# Mutating a nanobody against a bacterial RNA 2',3'-cyclic phosphodiesterase

Target, RNA 2',3'-cyclic phosphodiesterase: MRLRLFIALPLTSGLKKKVIFLEEKIEKKIGFKLNWIKPENLHLTLLFLGYLSFDDFLKINQIFDNFPWNEERFLKAFQLKIKKIDFGPPGKNSMIWLYLEKDKRLEELKNKFEEILEEMKINYKKEEREFLPHINLCRLKNKKINQEIREELNWGVIFNKIILFESTLKKEGAEYTPHKIIELKEITNL

Starting nanobody, numbered sequentially: QVQLVESGGGLVQAGGSLRLSCAASGRTDSIFYMGWFRQAPGKERDIVAAIFLRNGRTYYADSVKGRFTISRDNAKNTVYLQMNSLKPEDTAVYYCNAGGSSISPKRDGDSWGQGTQVTVSS

Co-folded model of the target and the binder:
């Protein structure tokens, strides 16, 4: 058995109405409906792990259990800004993304996970390109959109959980099953 | 803490059947999957079967597919391993395993039972 796994920070409910409004605005501009990812499935992907064996899944569970979550750089919630909505990834434009600002702590978290995965010899496809934090709203598949959809934003967002997700394909789209949940909090003094 | 209690091991002739049980107690609301591992003398502990409690999805090692069946009783937080057509190479100590979620700042690891011996004679 193989599990399709990724590590992500789920979007909290506070932005769902703003996202739906933007999606409706885009549909009005382009003149047709899109298959938007359900609001409850919106997330910032930290690492895409791909299809892994059940044995590798057990190792990833161990990584979550033994990760240095007690370090302030990893334990504190992330406060980030969503900068724009536009097509993504750049150059391919196969999706519609919310683009987030770059964040050093987020990049350090990603790099630490990658370091440990490599130490444990888990065979995931390492992303060699620059990390572009984003939230995917829609996969376009074969639909063509000739209109520009870019809009500058300045939305504050708080991510307070890190989750190991499994993705499974269902009739209605992808279903995400959480396997490990880390609740982040503000660390003021120890 | 999650406590796991295994039962149902024993001695059986080749071609026979056994049913293992594993009951979970304690903080069971955080368990995402339960499974069975086995360890033969001088070997590492290997996965046998697992069941994901939220969606009922199952996993089987290739060596046991079609012979072993994992199932659950959600009301009792209990999983079962029905072992049919047993072979001498199935001889091992069988361990129940439960995988829990981590919750910040406290992180819970996986829980293991005490193990139950299964011996398959030729």
């Amino acid at each position: 058995m193989r599990l399709r796994l990724f590590i992500a920070l789920p979007l909290t409910s506070g932005l769902k109405k703003k996202v739906i409004f933007l999606e409706e605005k885009i549909e009005k501009k382009i003149g047709f409906k899109l298959n938007w990812i359900k609001p409850e499935n919106l997330h910032l992907t930290l690492l895409f792990l791909g299809y892994l064996s059940f044995d590798d899944f057990l190792k990833i569970n161990q990584i979550f259990d033994n990760f240095p979550w007690n370090e302030e750089r990893f334990l504190k919630a992330f406060q980030l800004k969503i900068k724009k909505i536009d097509f993504g990834p750049p150059g391919k434009n196969s999706m519609i993304w919310l683009y987030l600002e770059k964040d050093k702590r987020l990049e350090e978290l990603k790099n630490k996970f990658e370091e440990i995965l490599e130490e444990m010899k888990i065979n995931y496809k390492k992303e060699e390109r620059e990390f572009l934090p984003h939230i995917n709203l829609c996969r376009l598949k074969n639909k063509k959109i000739n209109q520009e959809i870019r809009e500058e934003l300045n939305w504050g967002v708080i991510f307070n959980k890190i989750i190991l997700f499994e993705s499974t394909l269902k009739k209605e789209g992808a279903e995400y099953t959480p396997h490990k949940i880390i609740e982040l909090k503000e660390i003021t003094n120890l | 803490q999650v406590q796991l209690v295994e039962s149902g091991g024993g001695l059986v002739q080749a071609g026979g059947s056994l049913r293992l049980s594993c009951a979970a107690s304690g903080r069971t609301d955080s368990i995402f999957y339960m499974g069975w591992f086995r360890q033969a003398p001088g070997k590492e502990r290997d996965i046998v079967a697992a069941i994901f409690l939220r969606n009922g999805r199952t996993y089987y090692a290739d060596s046991v597919k079609g012979r072993f069946t994992i199932s659950r009783d959600n009301a009792k937080n209990t999983v079962y391993l029905q072992m049919n057509s047993l072979k001498p190479e199935d001889t091992a100590v069988y361990y129940c395993n439960a995988g829990g979620s981590s919750i910040s700042p406290k992180r819970d690891g996986d829980s293991w039972g005490q193990g139950t011996q299964v011996t398959v004679s030729s």

Nothing was measured in the laboratory: every structure and every effect described here was computed.

## Y59->I/S101->Y

Computed binding went down relative to the starting nanobody, which remained the current lead. In the binder, CDR2's Y59 had rested against target M1 and F54, while CDR3's S101 had grazed target H179, K180 and I181. The mutant could not be docked reliably, and neither mutation could be singled out.

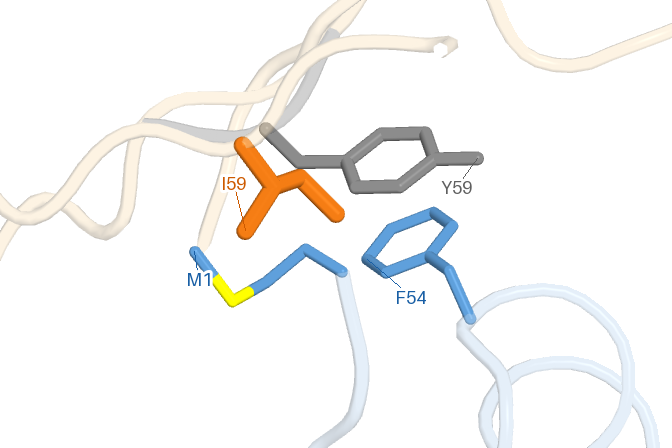
Y59->I beside target M1 and F54, with the old side chain gray, the new one orange and target residues blue. Each close-up shows one of several predicted models, with close polar atoms joined by dashes; only those that persist from model to model count as bonds in the text.

## D110->S

This mutation left computed binding about level and was not kept. The CDR3 aspartate had formed a salt bridge with target K180 while sitting near the like-charged target D65. Serine removed both attraction and repulsion, which may have cancelled out. Binder Y33 also lost its hydrogen bond to target N61.

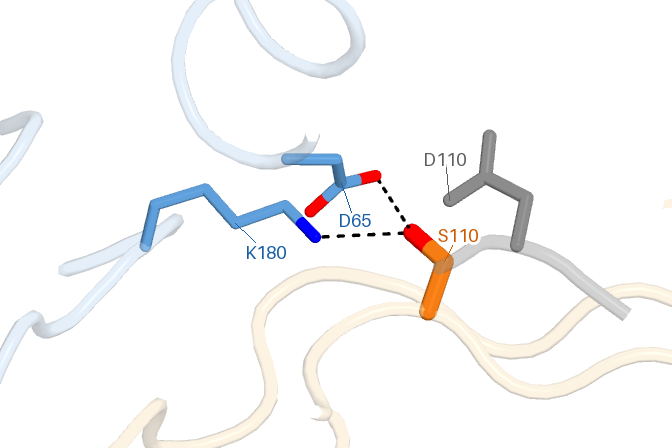
D110->S with target D65 and K180.

## S101->W

With tryptophan here, computed binding fell. The small serine had only skimmed target residues 179 to 181, and its replacement left no dependable pose. As with the earlier tyrosine, a large ring may have been hard to accommodate.

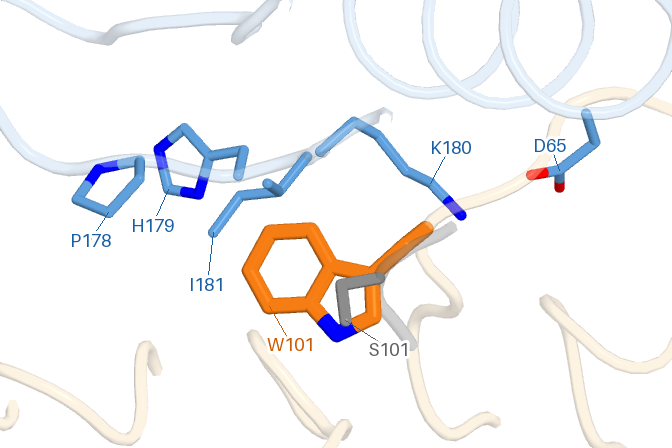
S101->W laid onto the earlier pose, near target H179, K180 and I181.

## D108->E

Computed binding hardly moved, and the current lead stayed. Both acids at this CDR3 position only brushed target D65, so the extra methylene apparently had little to act on.

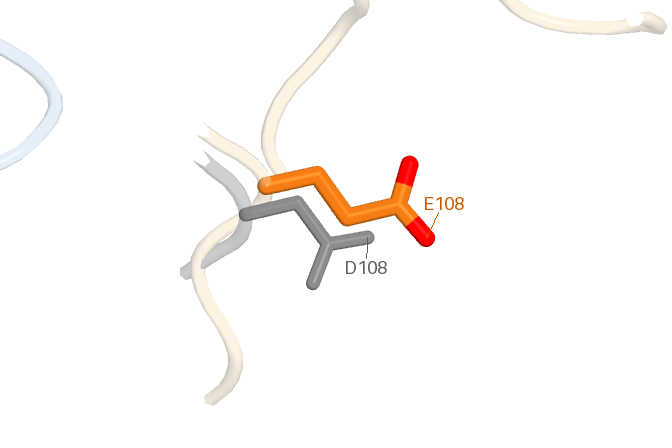
D108->E, with no target residue close enough to be drawn.

## F52->Y

Adding a hydroxyl lowered computed binding. CDR2's F52 had nestled among target M1, L3, F54, F57 and H179, whereas the tyrosine design had no trustworthy pose. This largely nonpolar pocket probably lacked room or a hydrogen-bond partner for the added group.

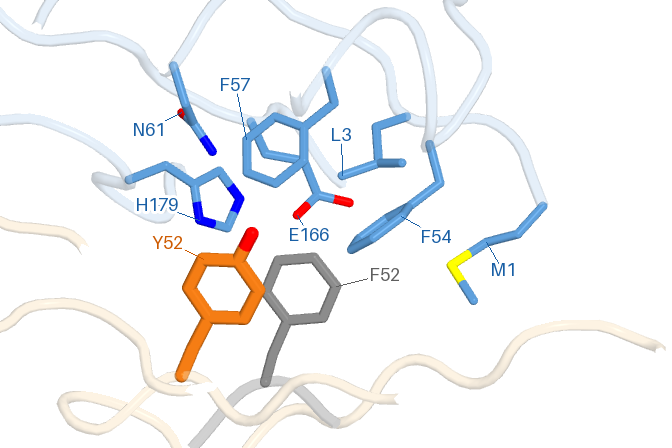
F52->Y among target M1, L3, F54, F57 and H179.

## G100->N/P105->R

Computed binding rose sharply, and this design became the current lead. Binder N100 kept glycine's backbone hydrogen bond to target K180. P105 had grazed target K185, while R105 found no stable partner.

The gains appeared elsewhere: binder F32 now lay against target F57 and K180, and binder I103 reached target F64, although binder Y33 lost its hydrogen bond to target N61. Replacing a glycine and a proline changes backbone preferences, so CDR3 may have settled differently, but neither mutation could be credited alone.

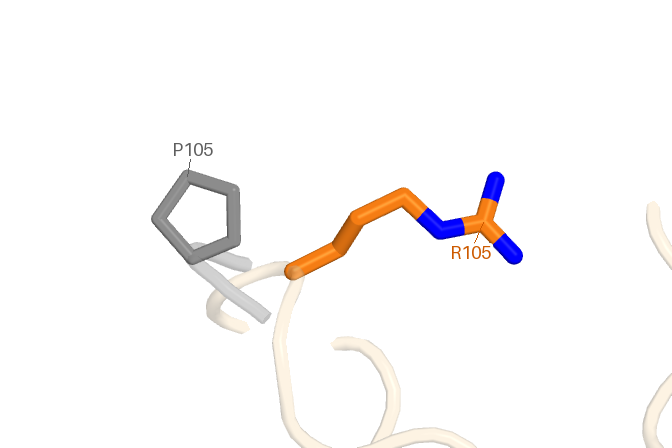
P105->R, with the old binder laid onto the new pose and no target residue close enough to be drawn.

## S104->K/D110->Y

This pair sent computed binding down. Binder K104 leaned on target E183 as serine had, forming no salt bridge. Binder Y110 gave up the salt bridge to target K180 and lay against target D65, while binder F52 lost touch with target M1. Since D110->S had been tolerated, the missing salt bridge alone seemed an unlikely explanation.

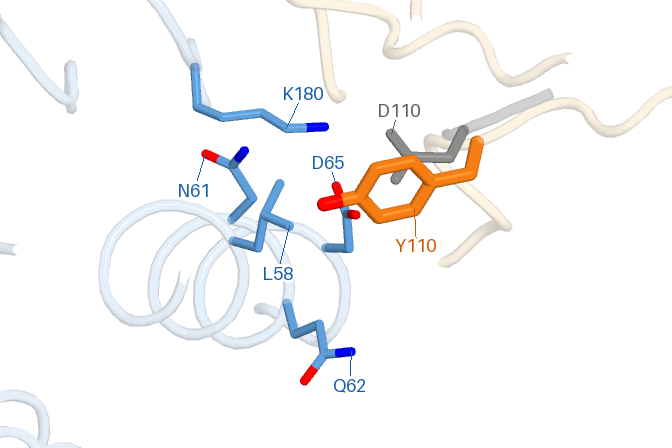
D110->Y near target N61, D65 and K180.

## S102->I/I103->V

Computed binding went up, making this design the current lead. Binder S102 had hardly reached target I181, but isoleucine packed against it. Binder V103 retained isoleucine's contacts with target F64, D65 and I182 and its backbone-to-backbone hydrogen bond with I181, while trading a contact with target K180 for one with I181.

Both new side chains are nonpolar and β-branched, which suits an extended segment paired with a target strand. Their separate contributions remained unknown.

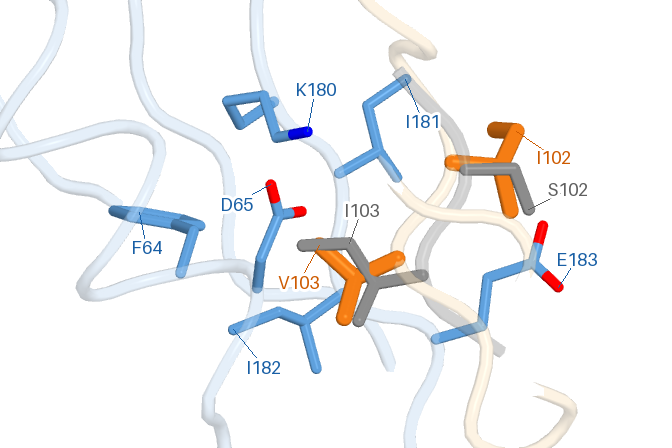
I103->V/S102->I beside target F64, D65, I181 and I182.

## F32->I

A drop in computed binding followed this CDR1 mutation. Phenylalanine had spanned target F57, H179 and K180, whereas isoleucine reached only H179. Binder Y33 picked up target F57, but binder I102 and V103 stopped packing against target I181. The broad ring seemed to help seat CDR3 as well.

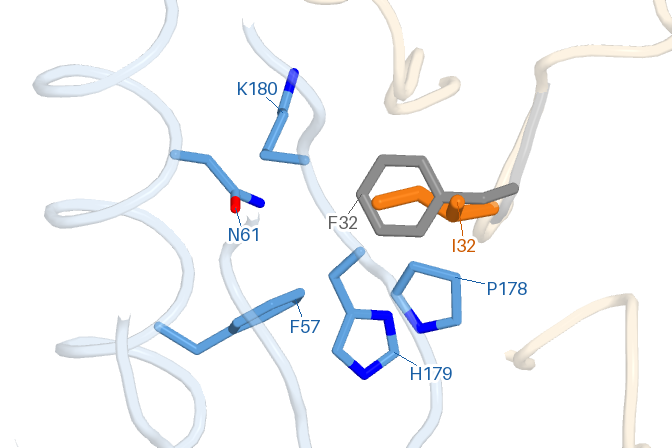
F32->I with target F57, H179 and K180.

## R57->L/S101->H

Computed binding fell steeply. CDR2's R57 had touched target M1 and formed a salt bridge with target E166, which leucine merely grazed. Binder H101 preserved serine's backbone pairing with target I181, and it also packed against target H179 and hydrogen-bonded to its backbone. The lost charge pair was a plausible cause, though a cost from histidine could not be excluded.

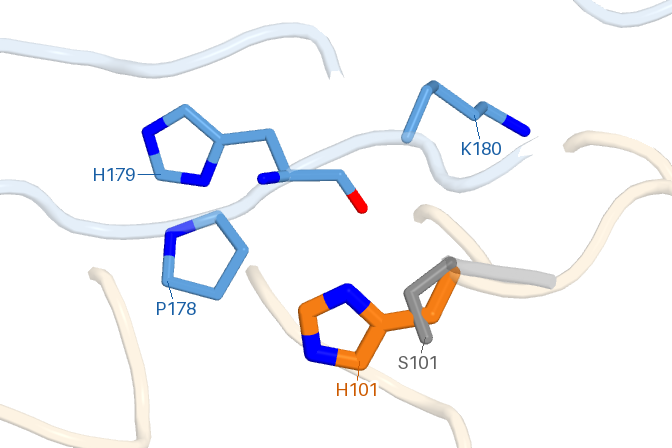
S101->H beside target P178, H179 and K180.

## Y33->L

This single mutation raised computed binding greatly and became part of the current lead. CDR1's Y33, no longer hydrogen-bonded to target N61, had been resting on target L58. Leucine packed against target F54 instead. A smaller, wholly nonpolar side chain probably fitted this hydrophobic helix face better, with no hydroxyl to satisfy.

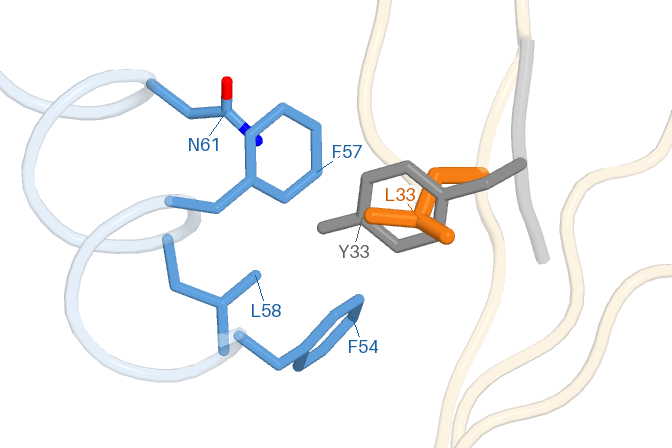
Y33->L facing target F54, F57, L58 and N61.

## F32->I in the L33 background

Here computed binding went down a long way. Isoleucine again kept target H179 but lost F57 and K180. Binder V103 lost its packing on target I181, and framework F37 parted from target L58. The same trend in both backgrounds suggested that the ring supported contacts beyond its own.

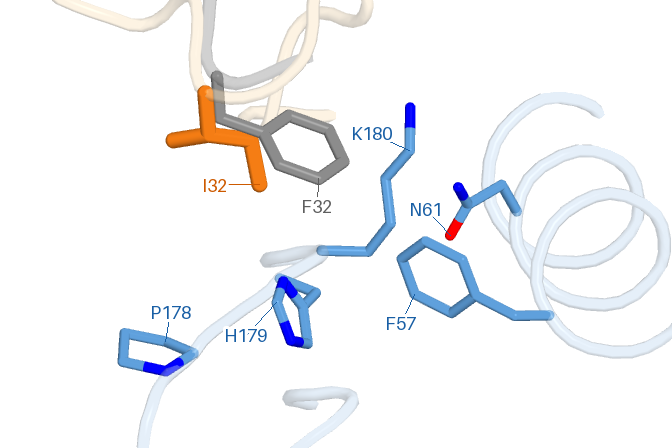
F32->I near target F57, H179 and K180.

## F52->V/R57->G

The result was a large fall in computed binding. Binder F52 had contacted target M1, F54, F57 and H179, and binder R57 had paired with target E166. The mutant could not be placed with confidence. Valine would be expected to underfill the pocket, and glycine cannot form a salt bridge.

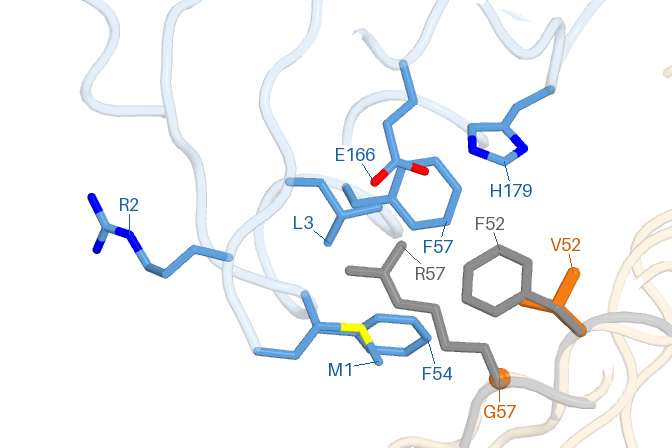
F52->V/R57->G laid onto the earlier pose, with target M1, F54, F57, E166 and H179.

## F52->N/R57->W

Computed binding dropped heavily, and no reliable pose emerged. Asparagine would bring a polar amide into the pocket that binder F52 had filled, while tryptophan offered bulk but no positive charge for target E166. Either mutation, or both, could have been responsible.

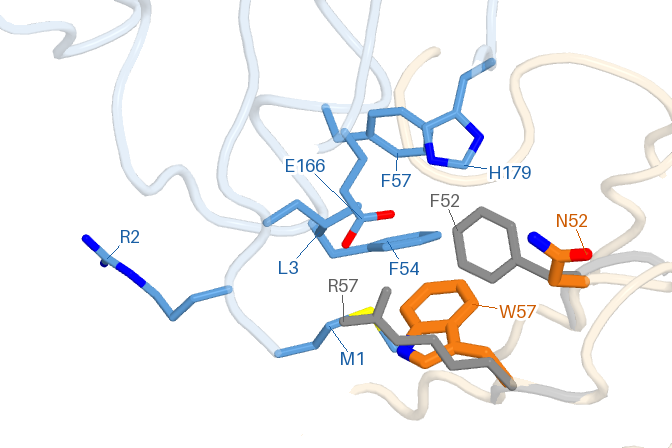
F52->N/R57->W laid onto the earlier pose, with target M1, F54, F57, E166 and H179.

## Y59->I

On its own, this mutation took computed binding down. Isoleucine still touched target M1 and F54, as tyrosine had, but framework I47 lost contact with target L58. The contacts explained little, though a flat ring may have covered the patch better.

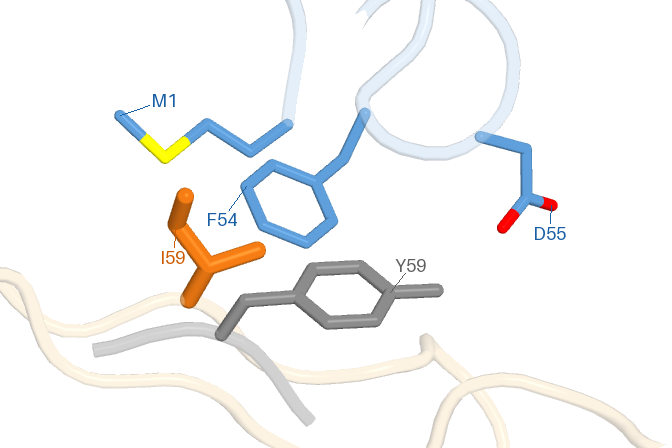
Y59->I with target M1, F54 and D55.

## The resulting nanobody

The best design carried Y33->L/G100->N/S102->I/I103->V/P105->R. Its computed binding was far above that of the starting nanobody, and its interface was predicted with confidence.

Final sequence: QVQLVESGGGLVQAGGSLRLSCAASGRTDSIFLMGWFRQAPGKERDIVAAIFLRNGRTYYADSVKGRFTISRDNAKNTVYLQMNSLKPEDTAVYYCNAGNSIVSRKRDGDSWGQGTQVTVSS

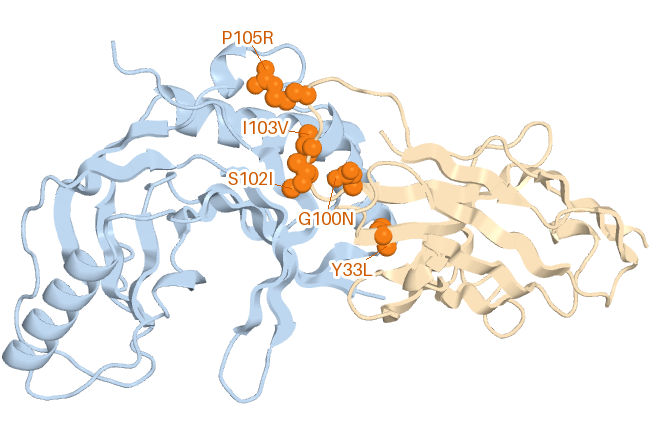
The whole final complex, with the target pale blue, the binder pale orange and side chains that differ from the start as orange spheres.

## What this target wants from a binder

The predictions favored nonpolar cover for the target helix bearing F54, F57 and L58. Binder L33, F37, I47, A50 and Y59 supplied it around F54 and L58, with leucine preferred to tyrosine at 33 and tyrosine to isoleucine at 59. Phenylalanines at binder 32 and 52 linked target F57 to H179. Binder R57 supplied a positive charge for target E166, although it was never mutated alone.

They also favored CDR3 backbone bonds from binder 100, 101 and 103 to target K180 and I181, with β-branched nonpolar side chains at 102 and 103. N100 and R105 helped as a pair, even though R105 ended up against the like-charged target K185. Binder 108 and 110 tolerated glutamate and serine, respectively.

The changes to avoid, by these predictions, were shrinking F32, adding a hydroxyl to F52 and placing tryptophan at 101. Every design that replaced F52 or R57, or put a ring at 101, had lower computed binding, as did the S104->K/D110->Y pair.